Student: The target is a rhodanese-related sulfurtransferase from Roseibium: MIPRKDFQRINVQTARELASRDDVLIIDVRDVKAYKKQHIPEARNVSINNLAAILDSAPRDMPVLIYCYRGYASQDYARAFSDFRFQEVYSLDGGYDAWHQSEIEAQDLDAQDLTLKTMALV

The starting antibody Fv, with heavy (HC) and light (LC) chains each numbered sequentially, is: VH: QVQLVQSGAEVQKPGASVKVSCKASGYNFTKNPINWVRQATGQGLEWMGWMFPKIDKSGYAQKFQGRVTLTRNTSISTAYMELTSLRSEDTAVYYCATIEYIDEDDGLSTVYWGQGTLVTVSS VL: DIQLTQSPSSLSASVGDSVTITCRASQGIHKSLAWYQQRPGKVPEVLIYAADKLESGVPSRFSGSGSGTDFTLTISSLQPEDVATYYCQKPGIYRWTFGQGTRLEIK

Structure prediction before any mutation:
Amino acid sequence: MIPRKDFQRINVQTARELASRDDVLIIDVRDVKAYKKQHIPEARNVSINNLAAILDSAPRDMPVLIYCYRGYASQDYARAFSDFRFQEVYSLDGGYDAWHQSEIEAQDLDAQDLTLKTMALV
Amino acid sequence: QVQLVQSGAEVQKPGASVKVSCKASGYNFTKNPINWVRQATGQGLEWMGWMFPKIDKSGYAQKFQGRVTLTRNTSISTAYMELTSLRSEDTAVYYCATIEYIDEDDGLSTVYWGQGTLVTVSS
Amino acid sequence: DIQLTQSPSSLSASVGDSVTITCRASQGIHKSLAWYQQRPGKVPEVLIYAADKLESGVPSRFSGSGSGTDFTLTISSLQPEDVATYYCQKPGIYRWTFGQGTRLEIK
Repeated sequence: MIPRKDFQRINVQTARELASRDDVLIIDVRDVKAYKKQHIPEARNVSINNLAAILDSAPRDMPVLIYCYRGYASQDYARAFSDFRFQEVYSLDGGYDAWHQSEIEAQDLDAQDLTLKTMALV
Repeated sequence: QVQLVQSGAEVQKPGASVKVSCKASGYNFTKNPINWVRQATGQGLEWMGWMFPKIDKSGYAQKFQGRVTLTRNTSISTAYMELTSLRSEDTAVYYCATIEYIDEDDGLSTVYWGQGTLVTVSS
Repeated sequence: DIQLTQSPSSLSASVGDSVTITCRASQGIHKSLAWYQQRPGKVPEVLIYAADKLESGVPSRFSGSGSGTDFTLTISSLQPEDVATYYCQKPGIYRWTFGQGTRLEIK
């Protein structure tokens, strides 16, 4: 019998490392409009309407990363995956807000670095 | 509006089984899981298990594992709870319940309850 | 599993008093907590949902607060009809947990 494993809460930096793998199921539990506007690459939009099908069909040893807007609702969904004996389940603290902010910060650092390199060439 | 209507009160002998029905209306029955809760006379509320109607899958609280079976019939939007090997301690009001999300941004929900079904186990 | 522990198990107070009941979760649940009132001989009824939101038709003397692990139900200006057992509950998609209850009596 496969044991139940508790899900883990992770920060955005750890989530970015996890999401860079090609064997991770990324789940966005925000509403459809938010998902269609912007989401983590390769994320699937999951709600109570399709949760059961995913819990039934997905491999139990596949790592699962779950996020919502701010990291609260995703924990409730993560408990469902743990109860269905998924062995590696994560909830993103700060949700998509934290993820998006980290993308903005990365873009700002790249812009600053390019500016400094341009100034050094002059 | 969400409504859960349960079957009527039952009297059973020790060792028998009971099956309580819970008919849902006012929402898509297969979308939301159904939870079952009981309350013995003078006691607290006790969660028994959950059922995902769409995939016919259930999970049970450890105390009830092996004695409770949760099922459903989607064509009539009805969930069932069967409890076997009844003892006097199983005398309780049994409830079905489901949820509705009211704030998806914060993941907040409220709960809709059936009216309860009294099951009395007496010799 | 999430466990909910209520305090106190019972209490006795006078009409007009302010009373407080607490609920502690074994791990953080944000604001995913409801409070129920069960009057003698009646079914449980929702008072508070989402930790601090008042259910429709519930008197404003009832209030809830807290997030994370520590939650409080407050009844200000206690009335005779508030004699009941009060429960906290962690709802969710499924797998619910209840506190053991707090019995409130009027002196």

Tutor: All structures and outcomes here come from computation, not from experiment.

Student: What does LC I29V do in the first trial?

Tutor: Predicted binding stays about the same. Neither side chain at this CDR-L1 position keeps in touch with the target, so removing a methyl group seems to matter little. The starting design remains the parent sequence.

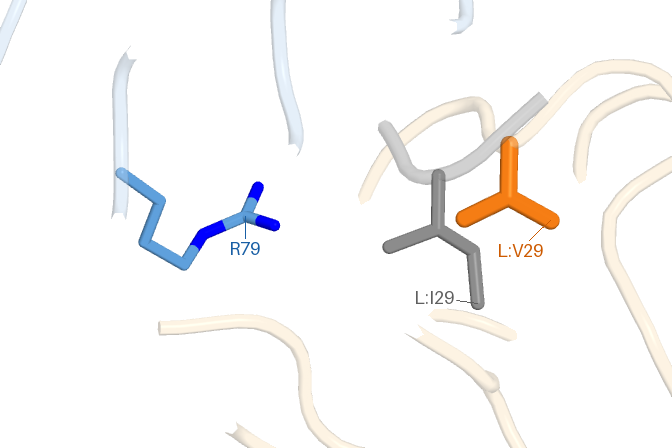
LC I29V near target R79, with the old side chain gray, the new one orange and the target blue. Dashes in these pictures mark polar contacts in a single prediction; a bond that most other predictions lack is treated as absent in the text.

Student: And LC Y94R, in CDR-L3?

Tutor: It is a far poorer predicted binder and is dropped. Tyrosine rests against target A80 and D83, hydrogen-bonding to D83 and to the backbone of R79 and A80. The arginine variant cannot be placed reliably, so its contacts are unknown.

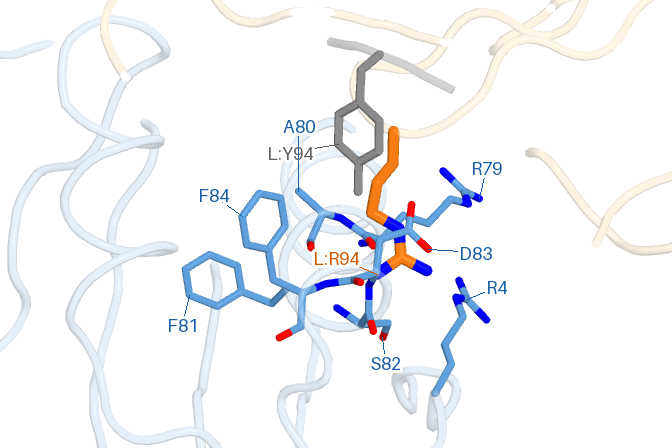
LC Y94R overlaid on the earlier pose, with target R4, R79, A80 and D83.

Student: How about LC Y94K?

Tutor: This also comes out far behind in the prediction, with no dependable pose. A positive charge might seem suited to target D83, but target R79 and LC R95 are nearby. Perhaps another long, positive side chain fits poorly among them.

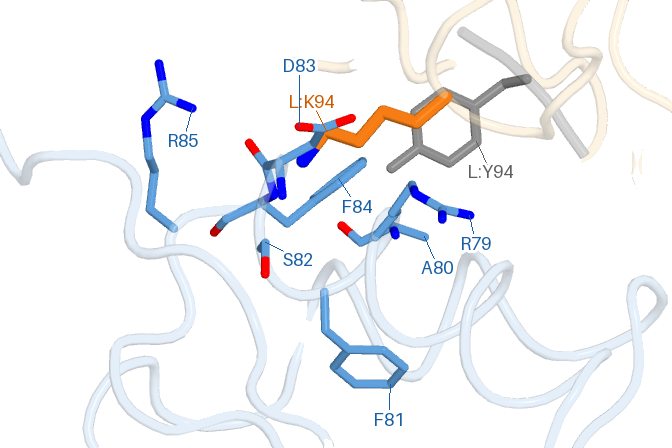
LC Y94K overlaid on the earlier pose, with target R79, A80, D83 and R85.

Student: What happens with HC N32R, in CDR-H1?

Tutor: It is predicted to improve binding and joins the parent sequence. Asparagine only grazes target I48, while arginine grazes both I48 and N49, and HC F52 loses its contact with target L51. These marginal changes don't explain the gain.

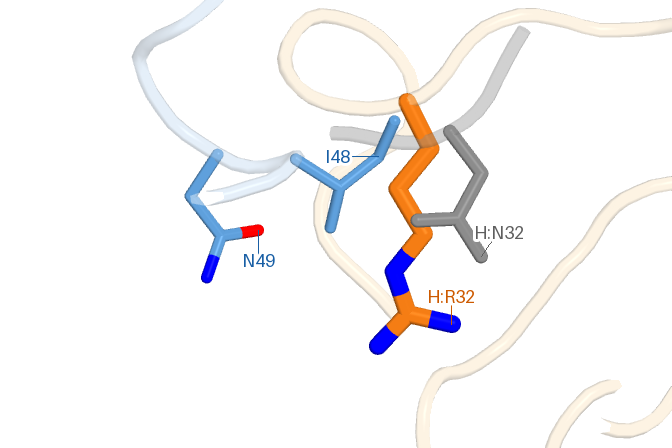
HC N32R beside target I48 and N49.

Student: What does LC Y94R do on this new parent sequence?

Tutor: Again it is far less likely to bind, by the model. Tyrosine still lies against target A80 and hydrogen-bonds to D83, whereas arginine leaves the pose uncertain. The heavy-chain edit doesn't rescue it.

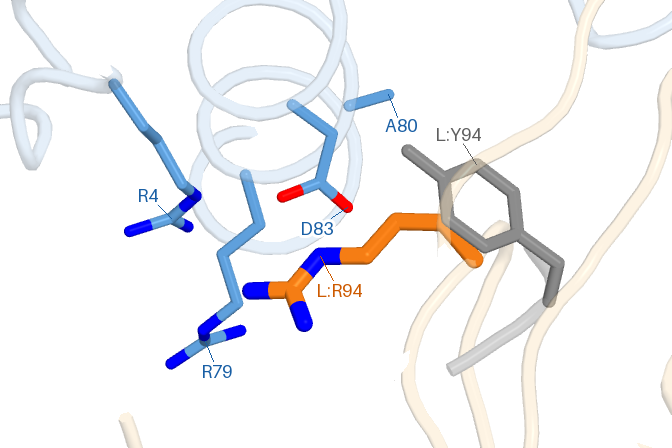
LC Y94R with target R4, R79, A80 and D83.

Student: And next door, LC I93S?

Tutor: It is predicted to impair binding severely. Isoleucine nestles against target I48, L51 and Y77, a hydrophobic patch. Small, polar serine probably cannot cover that surface, though there is no trustworthy pose to confirm it.

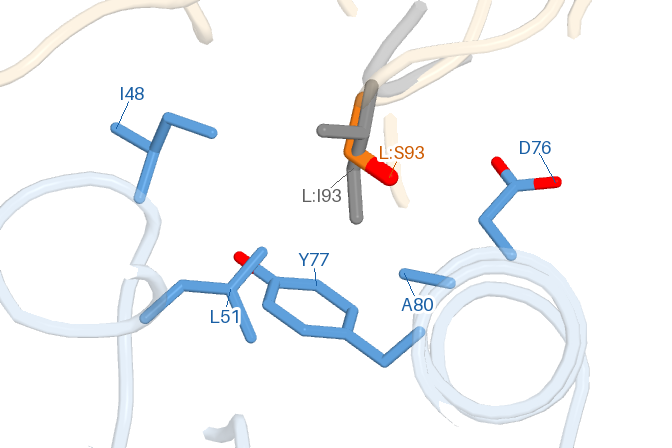
LC I93S with target I48, L51 and Y77.

Student: How does HC D106L fare, in CDR-H3?

Tutor: It falls far behind in the prediction. Aspartate sits against target Y72 here, and forms a salt bridge with target R70 in the starting design. The site may want a polar group, but the leucine variant's placement is too uncertain to say.

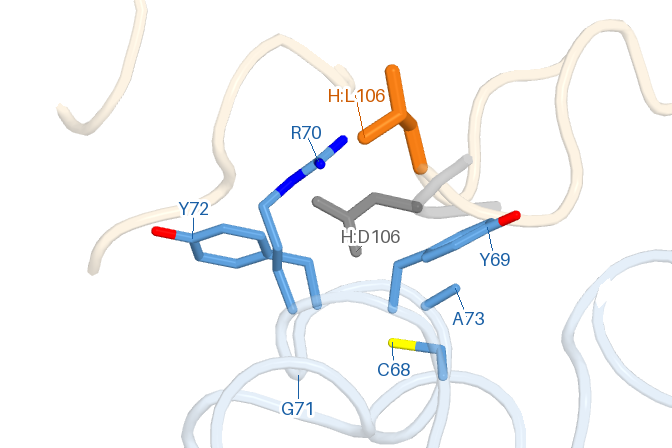
HC D106L beside target residues C68 through A73.

Student: What about HC P33I, in CDR-H1?

Tutor: That gives a poorer predicted binder. Proline leans on target I48, while the isoleucine variant has no convincing pose. Both are nonpolar, so proline's compact ring or its restraint on the backbone may be what counts.

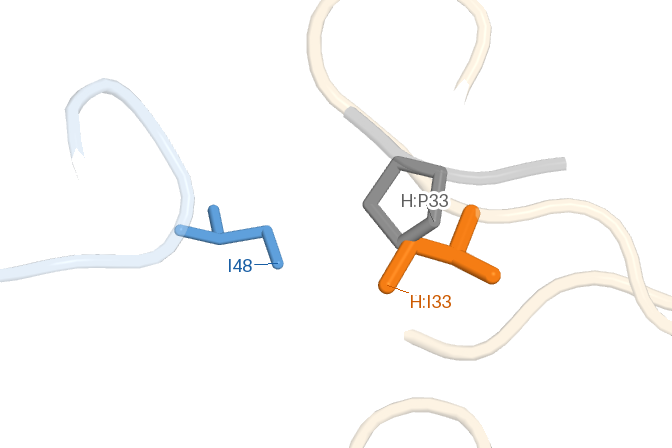
HC P33I beside target I48.

Student: What comes of HC Y101F, in CDR-H3?

Tutor: The prediction is essentially unchanged, and tyrosine stays. Either ring lies against target I48, which suggests that the hydroxyl adds little in this parent sequence.

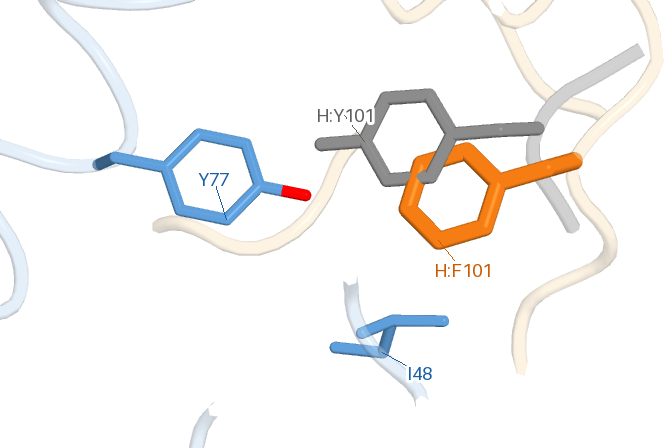
HC Y101F with target I48 and Y77.

Student: And LC G92N, in CDR-L3?

Tutor: It comes out level in the prediction and isn't kept. Asparagine makes fuller contact with target D76, which glycine only brushes, but HC Y101 loses touch with target I48. The two changes may cancel.

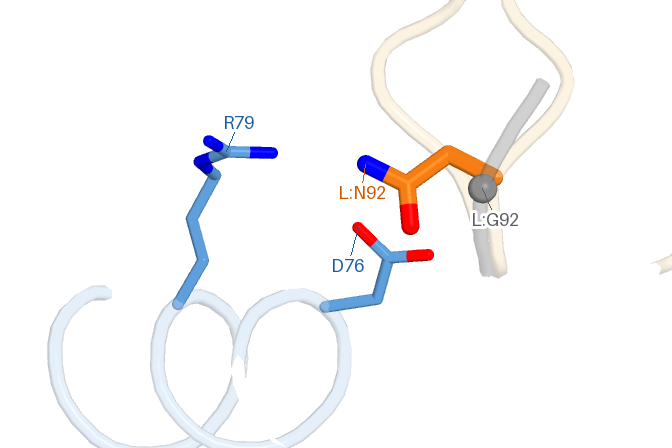
LC G92N with target D76 and R79.

Student: What does HC D106P do?

Tutor: By the model, it is less likely to bind. Proline meets target R30 and A73 in place of Y72, and neighbouring HC D105 comes away from target Y69. Proline's rigid backbone may reshape the loop unfavorably.

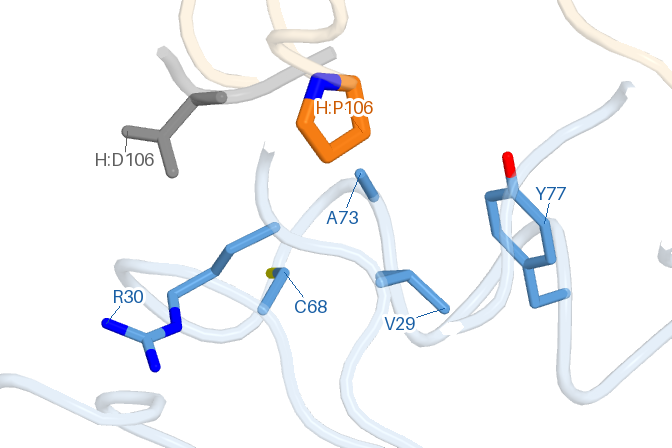
HC D106P, with the old binder overlaid on the new pose, near target R30, C68 and A73.

Student: How about HC K31N, in CDR-H1?

Tutor: This is a far better predicted binder and becomes the parent sequence, keeping HC N32R. Both lysine and asparagine rest against target N49, so the contacts don't account for the jump. A short, neutral amide may suit that partner better, or it may help to remove a positive charge beside HC R32.

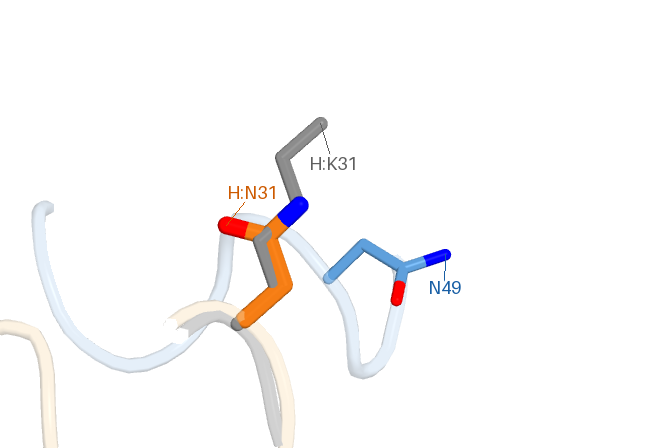
HC K31N beside target N49.

Student: What is the outcome of LC I93L?

Tutor: It is predicted to impair binding. Isoleucine now touches target I48, L51, D76 and Y77, and its backbone hydrogen-bonds to D76. Leucine retains only I48, and LC Y94 loses its packing against target D83. Since these isomers are similarly hydrophobic, the position of the branch appears to matter.

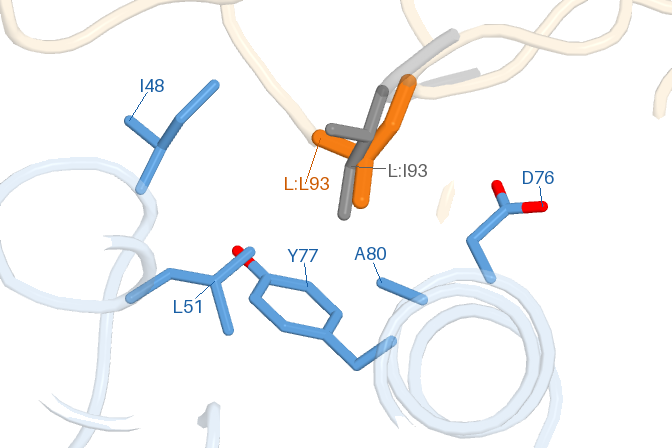
LC I93L with target I48, L51, D76 and Y77.

Student: And LC Y94T?

Tutor: It comes out ahead in the prediction and is carried forward. Threonine keeps tyrosine's contacts with target A80 and D83, including the hydrogen bond to D83. Meanwhile LC I93 reaches target A80, and HC R32 settles against target N49. The ring is apparently dispensable, and a smaller, uncharged hydroxyl side chain may let the surfaces sit closer.

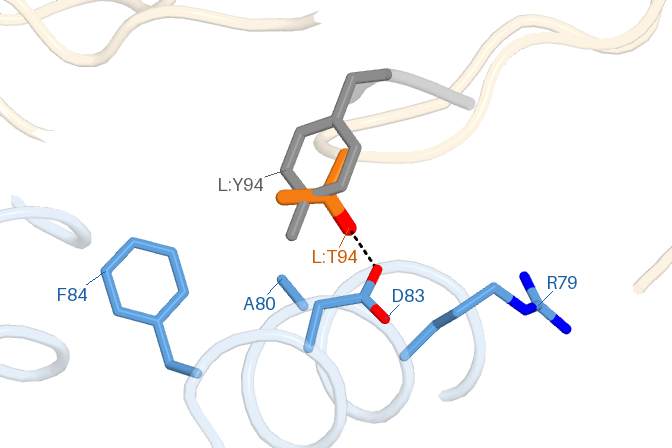
LC Y94T with target R79, A80, D83 and F84.

Student: How does HC D106L fare on this parent sequence?

Tutor: It is a poorer predicted binder here too. Aspartate now fits against target C68, Y69 and Y72 and hydrogen-bonds to the backbone of R70, Y72 and A73. Leucine merely skims R70 and Y72, and HC R32 loses its hold on target N49. A carboxylate can accept hydrogen bonds from backbone NH groups, which leucine and proline side chains cannot, and that plausibly explains why both fall behind.

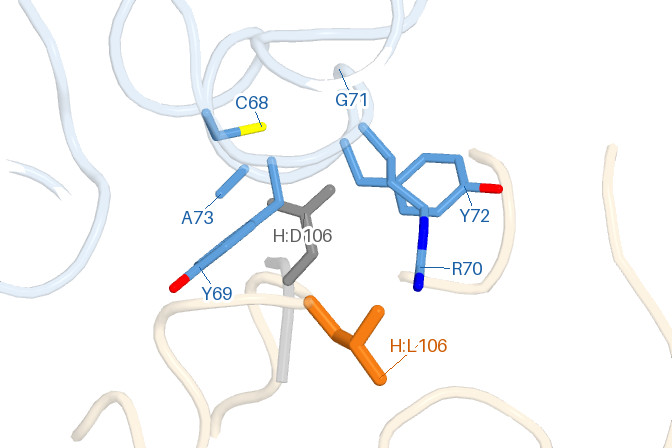
HC D106L with target C68, Y69, R70, Y72 and A73.

Student: What happens with HC Y101I?

Tutor: Predicted binding hardly moves, so the parent sequence stands. Isoleucine keeps the contact with target I48 but lacks the hydrogen bond that tyrosine now makes to target D76. Elsewhere, HC K54 gains contact with target A52 and a hydrogen bond to the N49 backbone, and HC E104 bonds to the backbone of target D31. Against that, HC R32 loses its packing with target N49, as does LC R95 with target R79. Gains and losses may balance.

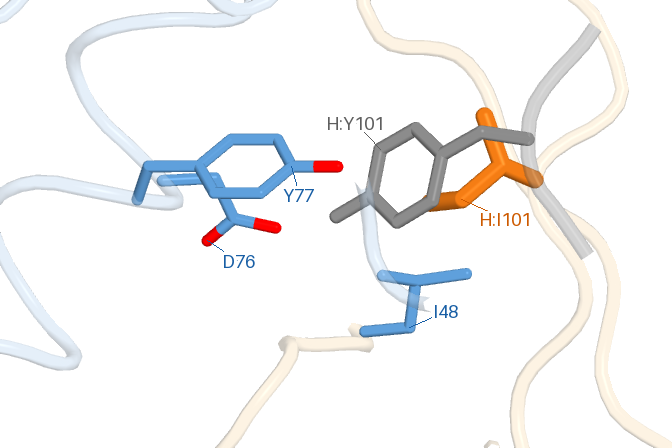
HC Y101I with target I48, D76 and Y77.

Student: And LC I93S on this parent sequence?

Tutor: The model makes it far less likely to bind. Serine hydrogen-bonds to target D76 through both backbone and side chain, but gives up isoleucine's packing across target I48, L51, D76, Y77 and A80. LC I2 replaces LC R95 against target R79, and HC R32 parts from target N49. The new hydrogen bonds seem a poor trade for hydrophobic coverage.

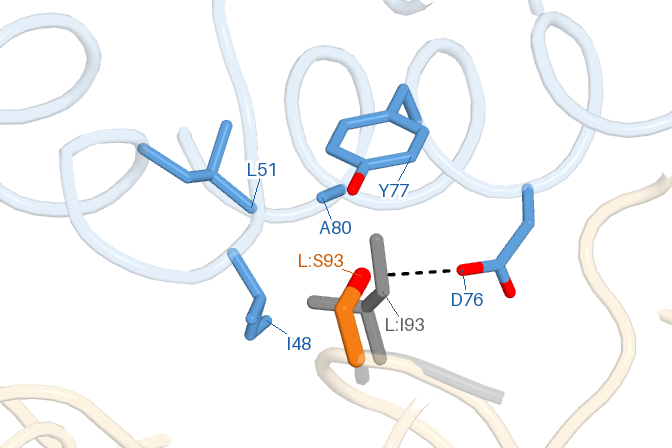
LC I93S with target I48, L51, D76, Y77 and A80.

Student: Which design is best overall?

Tutor: The one carrying HC K31N, HC N32R and LC Y94T, a far better predicted binder than the start, with a confidently modelled interface: VH: QVQLVQSGAEVQKPGASVKVSCKASGYNFTNRPINWVRQATGQGLEWMGWMFPKIDKSGYAQKFQGRVTLTRNTSISTAYMELTSLRSEDTAVYYCATIEYIDEDDGLSTVYWGQGTLVTVSS VL: DIQLTQSPSSLSASVGDSVTITCRASQGIHKSLAWYQQRPGKVPEVLIYAADKLESGVPSRFSGSGSGTDFTLTISSLQPEDVATYYCQKPGITRWTFGQGTRLEIK

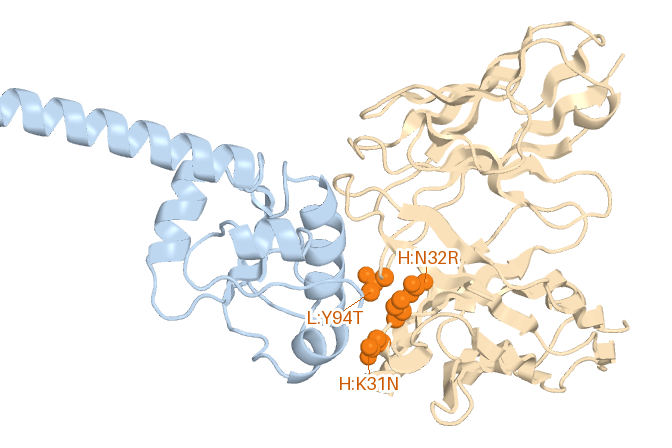
The final complex, with the target pale blue, the binder pale orange and the side chains changed by HC K31N, HC N32R and LC Y94T as orange spheres.

Student: So what does this target want from a binder?

Tutor: The predictions favor isoleucine at LC 93, covering the hydrophobic patch around target I48, L51 and Y77, and aspartate at HC 106, bonding to the target backbone around R70 to A73. At LC 94 they prefer threonine, with a hydroxyl for target D83. In CDR-H1 they favor HC N31 and R32 beside target N49, and HC P33 against target I48. HC 101 accepts tyrosine, phenylalanine or isoleucine, all of which reach target I48.

Other modelled contacts go untested by edits: HC W50, F52, I55 and K57 gather around target F84, while LC K90 and R95 form salt bridges with target D76 and D83, respectively.

The predictions argue against long, positive side chains at LC 94, serine or even leucine at LC 93, nonpolar replacements at HC 106, and isoleucine at HC 33.